Tuning a minibinder against an F420-dependent oxidoreductase

The starting design is an 84-residue minibinder that lays two helices and their connecting loop against a TIGR03667 family PPOX class F420-dependent oxidoreductase from a Chloroflexota bacterium. All structures and outcomes here are computed predictions, plausible but untested by experiment.

Target sequence: MSDNIHDFEDLIRDSQFAWFTTVRADGQPQPTPVWFIWDGATFVIYSQPQAQKVRNLRANPKVALSFAGDDEGEEYLVVMGHAAIDAQAPAPKDNAAYMAKYSAGIANIDMTPDSFNATFSLAIRITPMRVRGE

Starting binder sequence: YKAIIEFLKVELKMLSKPRKDYKDKAFALLMKSPEAYYDDDDPDGEAGDKFVDAATKEINAVLAVFDNMRKEVRAKIKKYEALL

Structure prediction before any mutation:
């Protein structure tokens, strides 16, 4: 794993969403937008259990998270790593950092903390293996 | 010409915030969407992938409108700065 991910903590903190790439059964990479929290070692995302990304990562845990800055492509980070379902992670409503970052966004898509918690009920933990960024 | 540059910088900020607000909301709605759910009749997830592609294309078309407006404002700022 690159030691450089900590050089990108401002980009990670300031990004509203990231592109989460999982691999379909036919080998096709499939990027979708996700919300996330970085804790200094791993990322946590929350997903609907029936989402295609969940099916993909159960079959192939090799994933990527991609971040772009607000400037048009000048700052970027790609995190290559492994995803796993984390049944021990707190639910979104009980993840204080996640709620601090996303409570306004939850309201903005016409949800409540309770309905978001019931819908995005599956915690996915992403462990970085290698990073590339500038 | 300094006052015109300041006016244009205000315009740039006024264009940038709704772009960001739209982008954040649109991709959150995509994240929420059930059309990206897997289906046993589509084991490769092709329908969901096509949905994500189509939605992203429409979102990016809106963002491009903001980007073209911001590009024009930036060009005007550069023009007036060159006259100082």
């Amino acid at each position: 794993m690159s030691d450089n991910i900590h050089d990108f903590e401002d980009l990670i903190r300031d990004s509203q969403f990231a592109w989460f790439t999982t691999v379909r059964a036919d080998g096709q990479p499939q990027p979708t937008p996700v919300w996330f929290i970085w804790d200094g070692a791993t990322f946590v995302i929350y997903s609907q259990p029936q989402a295609q990304k969940v099916r993909n990562l159960r079959a192939n845990p090799k994933v990527a998270l991609s971040f772009a800055g607000d400037d048009e492509g000048e700052e970027y980070l790609v995190v290559m790593g492994h995803a796993a379902i984390d049944a021990q992670a707190p639910a979104p409503k009980d993840n204080a950092a996640y709620m601090a970052k996303y409570s306004a966004g939850i309201a903005n898509i016409d949800m409540t903390p309770d309905s978001f918690n019931a819908t995005f009920s599956l915690a996915i933990r992403i462990t970085p293996m290698r990073v590339r960024g500038e | 010409y300094k006052a015109i540059i300041e006016f244009l910088k205000v315009e740039l900020k006024m264009l940038s915030k709704p772009r960001k607000d739209y982008k954040d909301k649109a991709f959150a709605l995509l994240m929420k969407s059930p059309e990206a759910y897997y289906d046993d009749d589509d084991p490769d997830g092709e329908a969901g992938d096509k949905f994500v592609d189509a939605a992203t294309k429409e979102i990016n078309a809106v963002l491009a409108v903001f980007d073209n407006m911001r590009k024009e404002v930036r060009a005007k700022i550069k023009k007036y700065e060159a006259l100082l």

On the binder's first helix, Phe27 rests against target Phe17, Trp19 and Pro33, while Met31 meets target Val34, Trp35 and Phe120. The loop's Tyr37 and Tyr38 lie around target Gln50, and Asp49 on the second helix pairs with target Arg24. Residues belong to the binder unless marked as the target's. Each mutant is built on and compared with the baseline, the best design so far.

Problem: What do K32R and D49E do together?

Solution: Predicted binding is about the same, so the baseline stays. Both mutations preserve charge. Arg32 keeps the lysine's hydrogen bonds and also reaches target Phe120, while Glu49 retains the salt bridge to target Arg24 but leaves target Gln30.

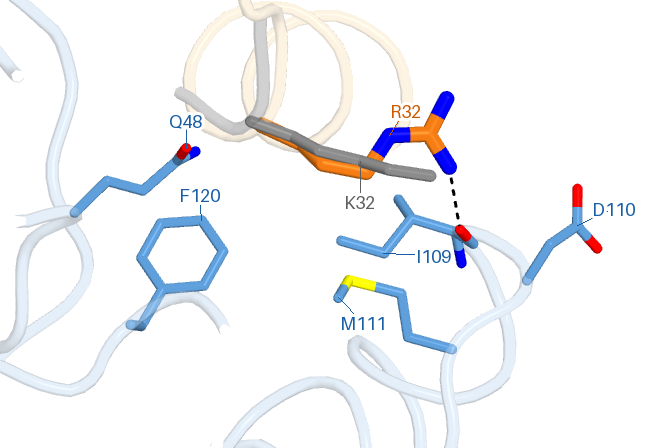
K32R beside target Gln48, Ile109 and Phe120, with the old side chain gray, the new one orange and target residues blue. Throughout, dashed lines are the polar contacts of just the one model drawn; some don't hold up in repeat predictions, and the text doesn't count them.

Problem: How does K23E with A36D fare?

Solution: This is a predicted gain and becomes the baseline. Ala36 only grazes target Gln52, whereas Asp36 hydrogen-bonds to it backbone to backbone and forms a salt bridge with target Lys53. Glu23 still touches target Phe17. Better loop anchoring may explain the gain, though neither mutation is tested alone.

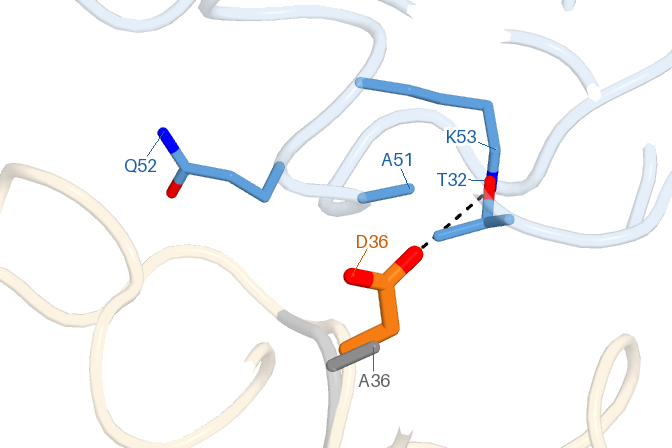
A36D beside target Gln52 and Lys53.

Problem: What follows from M31Y and R70H?

Solution: A large predicted loss follows, with no reliable pose. Met31 fits among target Pro33, Val34, Trp35 and Phe120, where a rigid tyrosine may be too bulky. Histidine could also forfeit Arg70's salt bridges to target Asp71 and Glu72.

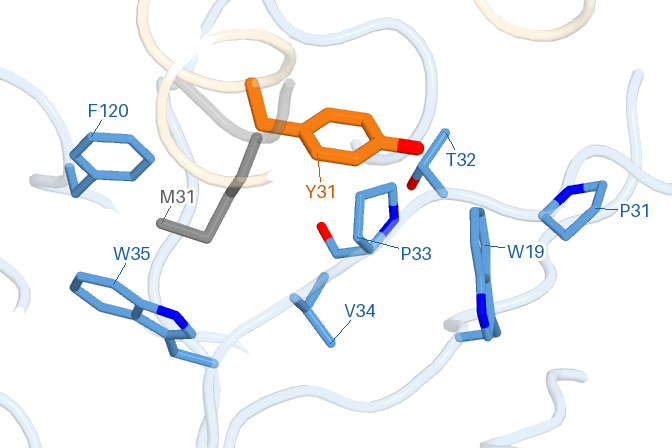
M31Y overlaid on the baseline pose, near target Val34, Trp35 and Phe120.

Problem: How do K32E and D36Y affect binding?

Solution: They are expected to reduce affinity sharply, and the binder cannot be placed with confidence. Lys32 lays its long chain against target Ile109 and Met111 and hydrogen-bonds to the former's backbone, a role glutamate probably cannot fill. Tyrosine also removes the charge that pairs with target Lys53.

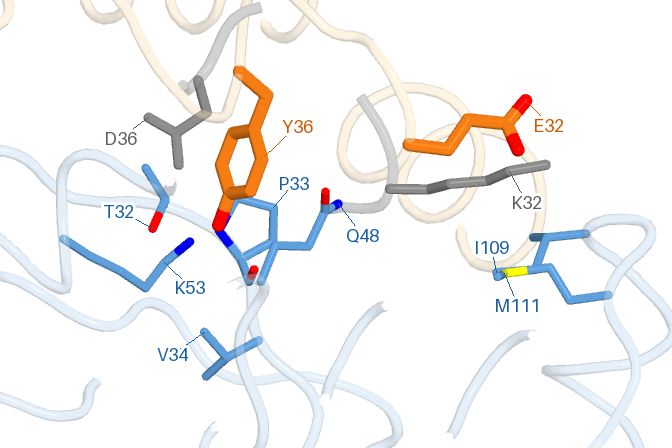
K32E and D36Y overlaid on the baseline pose, near target Lys53, Ile109 and Met111.

Problem: What happens with R19H and M31A?

Solution: Predicted binding is far weaker, and no dependable pose emerges. Alanine probably leaves Met31's hydrophobic site underfilled, while histidine may give up Arg19's salt bridge to target Asp71.

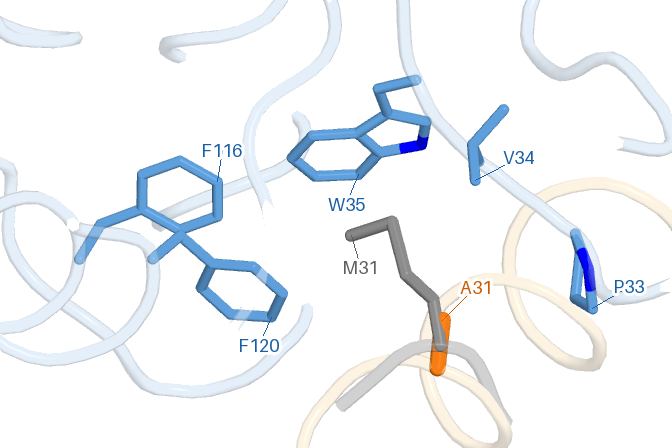
M31A overlaid on the baseline pose, near target Val34, Trp35 and Phe120.

Problem: What is the effect of A28G with L30F?

Solution: The pair is expected to hurt. Ala28's methyl group rests on target Trp35, which glycine hardly reaches, and glycine may also loosen the helix. Phe30 meets target Pro33 as leucine does, finding no new partner.

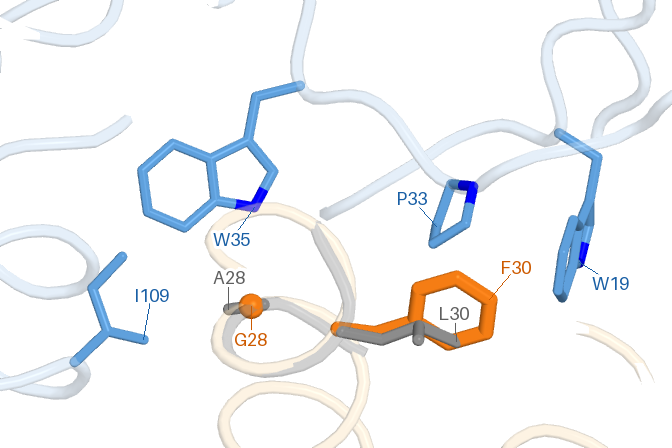
A28G and L30F beside target Pro33 and Trp35.

Problem: How does E23D with L29F compare?

Solution: It is predicted to impair binding severely, leaving the pose uncertain. In the baseline, Glu23 touches target Phe17 and Leu29 touches target Ile109. Aspartate may fall short, or the aromatic ring may fit poorly in leucine's place.

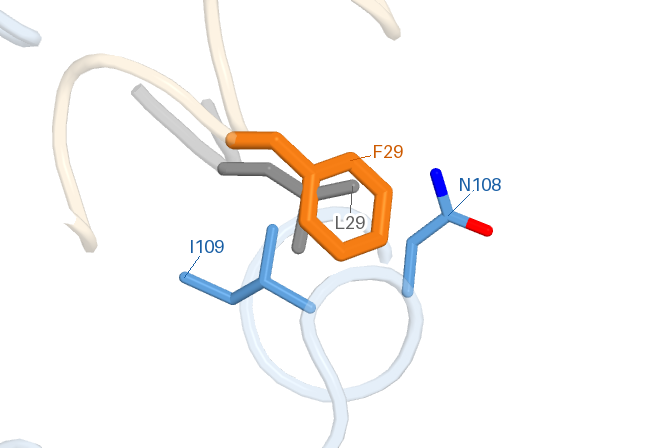
L29F beside target Asn108 and Ile109.

Problem: What do D36S and Y37F do in the loop?

Solution: Predicted binding hardly changes, and neither is kept. Ser36 loses the salt bridge to target Lys53 but retains the backbone bond to target Gln52. Phe37 loses a hydrogen bond to target Gln48 but still packs there. Both lost interactions therefore seem dispensable.

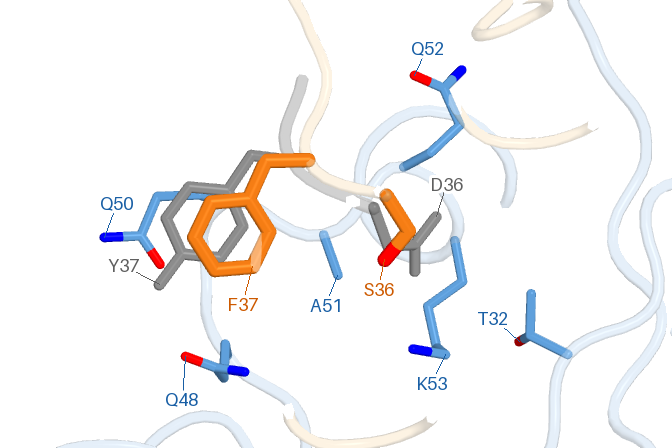
D36S and Y37F beside target Gln48, Gln52 and Lys53.

Problem: What comes of D24N and E35D?

Solution: Expected affinity stays level, and the baseline stands. Asn24 leans on target Gln16 as aspartate does, suggesting that this contact needs no charge. Neither acid at position 35 has a lasting target contact.

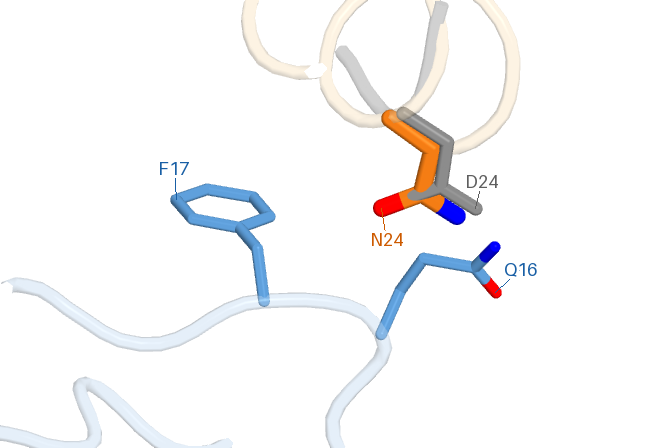
D24N beside target Gln16 and Phe17.

Problem: How does K25F with R74G fare?

Solution: The predicted loss is large. Phe25 keeps lysine's contact with target Asn108, but Gly74 loses the salt bridge to target Glu72 and may destabilize the second helix. Backbone hydrogen bonds to target Gln48 and Gln52 also disappear.

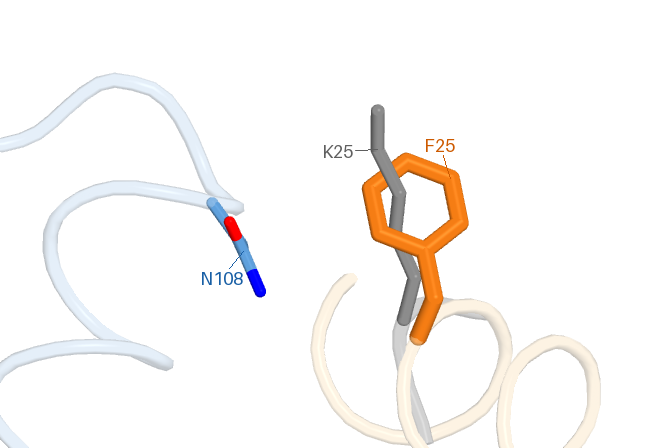
K25F beside target Asn108.

Problem: What follows from D24S and A28I?

Solution: They are expected to hurt greatly, and the mutant has no trustworthy pose. Branched isoleucine may crowd target Trp35 where alanine fits, although serine could also weaken the contact with target Gln16.

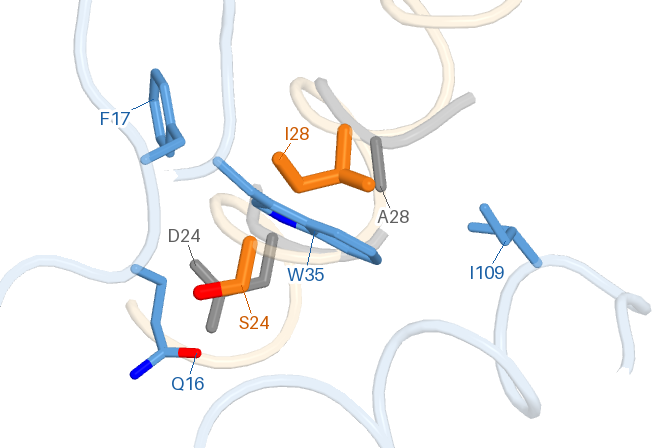
D24S and A28I beside target Gln16, Trp35 and Ile109.

Problem: What happens when E35D accompanies D44N?

Solution: The pair is predicted to improve binding and becomes the baseline. Asp44 sits near the like charge of target Asp26, whereas neutral Asn44 hydrogen-bonds to that residue's backbone. The backbones of Met31 and Asp42 gain bonds to target Gln48 and Arg55, respectively. Asp35 still has no steady partner, so relief of repulsion is a plausible cause, though D44N is not tested alone.

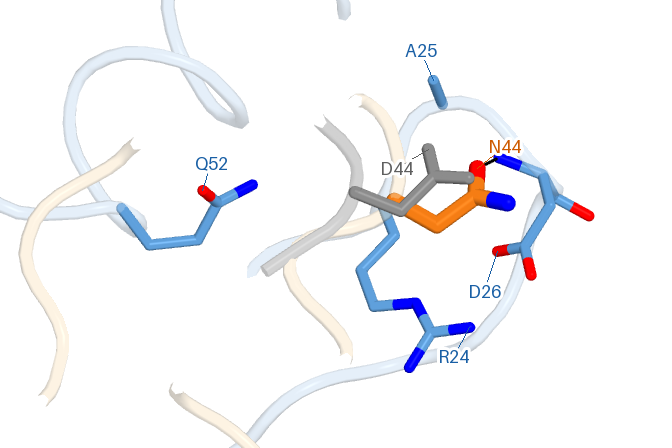
D44N beside target Arg24 and Asp26.

Problem: How do L30M and D49N affect binding?

Solution: Predicted binding is weaker. Met30 preserves the contact with target Pro33, while Asn49 trades the salt bridge with target Arg24 for hydrogen bonds to it and target Gln30. These may not replace the charge attraction.

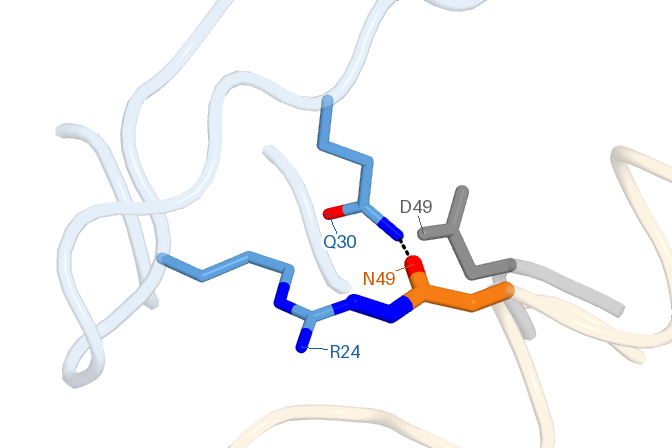
D49N beside target Arg24 and Gln30.

Problem: What is the effect of P43L with R74F?

Solution: They are expected to reduce affinity. Position 43 only brushes the target either way, but proline may shape the loop, and Asp36 now loses its backbone bond to target Gln52. Phe74 also gives up the salt bridge to target Glu72.

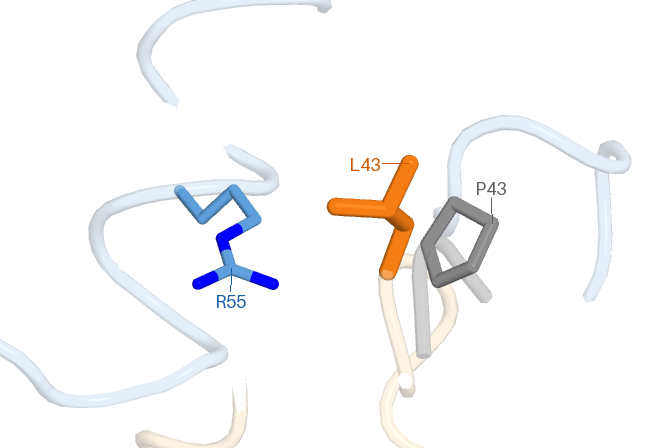
P43L beside target Arg55.

Problem: What do L29K and D49S do together?

Solution: They bring a large predicted loss. Lys29 scarcely reaches target Ile109, leucine's hydrophobic partner. Ser49 hydrogen-bonds to target Gln30 but no longer pairs with target Arg24. Weakening two separate anchors may explain the size of the drop.

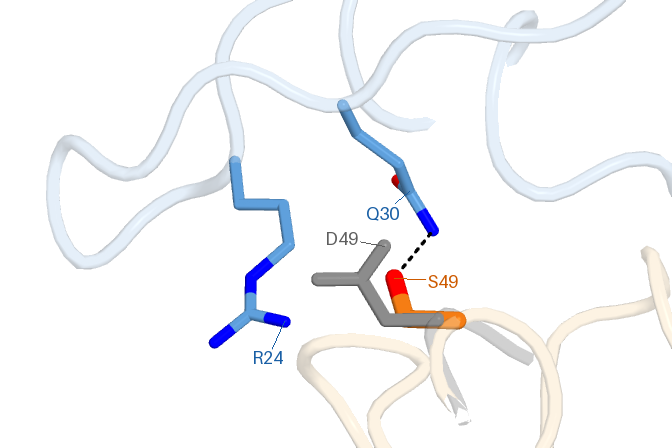
D49S beside target Arg24 and Gln30.

Problem: How does E23K with G48D compare?

Solution: This mutant is predicted to impair binding. Lys23 still touches target Phe17, and position 48 shifts from skimming target Gln30 to skimming target Gln52, so the local contacts explain little. Elsewhere, backbone bonds to target Gln48 and Gln52 vanish, suggesting a shifted fit.

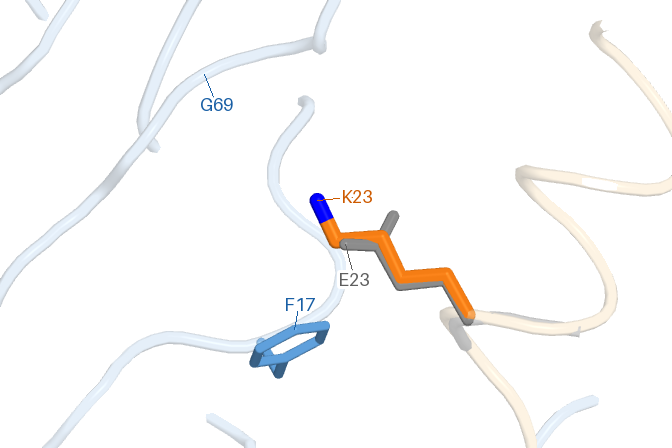
E23K beside target Phe17 and Gly69.

Problem: What comes of K25N and P43K?

Solution: Predicted binding is much weaker. Asn25 adds a hydrogen bond to target Asn108, and Lys43, like proline, makes little contact. However, Phe27 leaves target Pro33, and backbone bonds from Lys32 to target Gln48 and from Asp42 to target Arg55 break. Losing proline's rigidity may contribute.

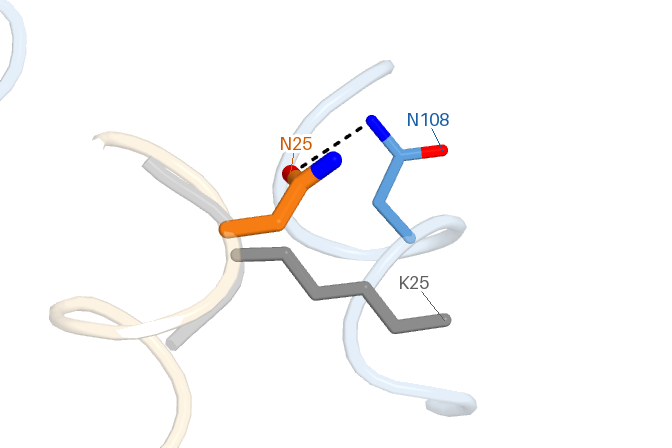
K25N beside target Asn108.

The best design overall carries K23E, E35D, A36D and D44N. It has a confidently modelled interface and is predicted to bind more strongly than the start.

Final binder sequence: YKAIIEFLKVELKMLSKPRKDYEDKAFALLMKSPDDYYDDDDPNGEAGDKFVDAATKEINAVLAVFDNMRKEVRAKIKKYEALL

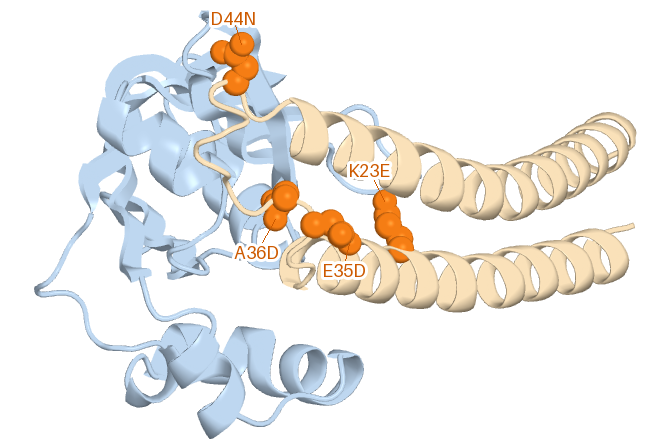
The final complex, with the target pale blue, the binder pale orange and side chains that differ from the start as orange spheres.

The predictions favor a first helix that fits the target's hydrophobic surface closely: aromatic Phe27, small Ala28, aliphatic Leu29 and flexible Met31, followed by a long, positive lysine or arginine at position 32. Around this core they favor complementary charges, with an acid at 49 for target Arg24 and arginines at 19, 70 and 74 for target Asp71 and Glu72. In the loop, they favor aspartate or serine at 36 with its backbone bonded to target Gln52, an aromatic ring at 37, proline at 43 and neutral asparagine at 44 beside target Asp26.

Because the mutations come in pairs and Phe27 is never varied, these preferences are inferences. They argue against resizing positions 28 and 31, reversing the charge at 32, placing an acid beside target Asp26, or giving up the second helix's salt bridges.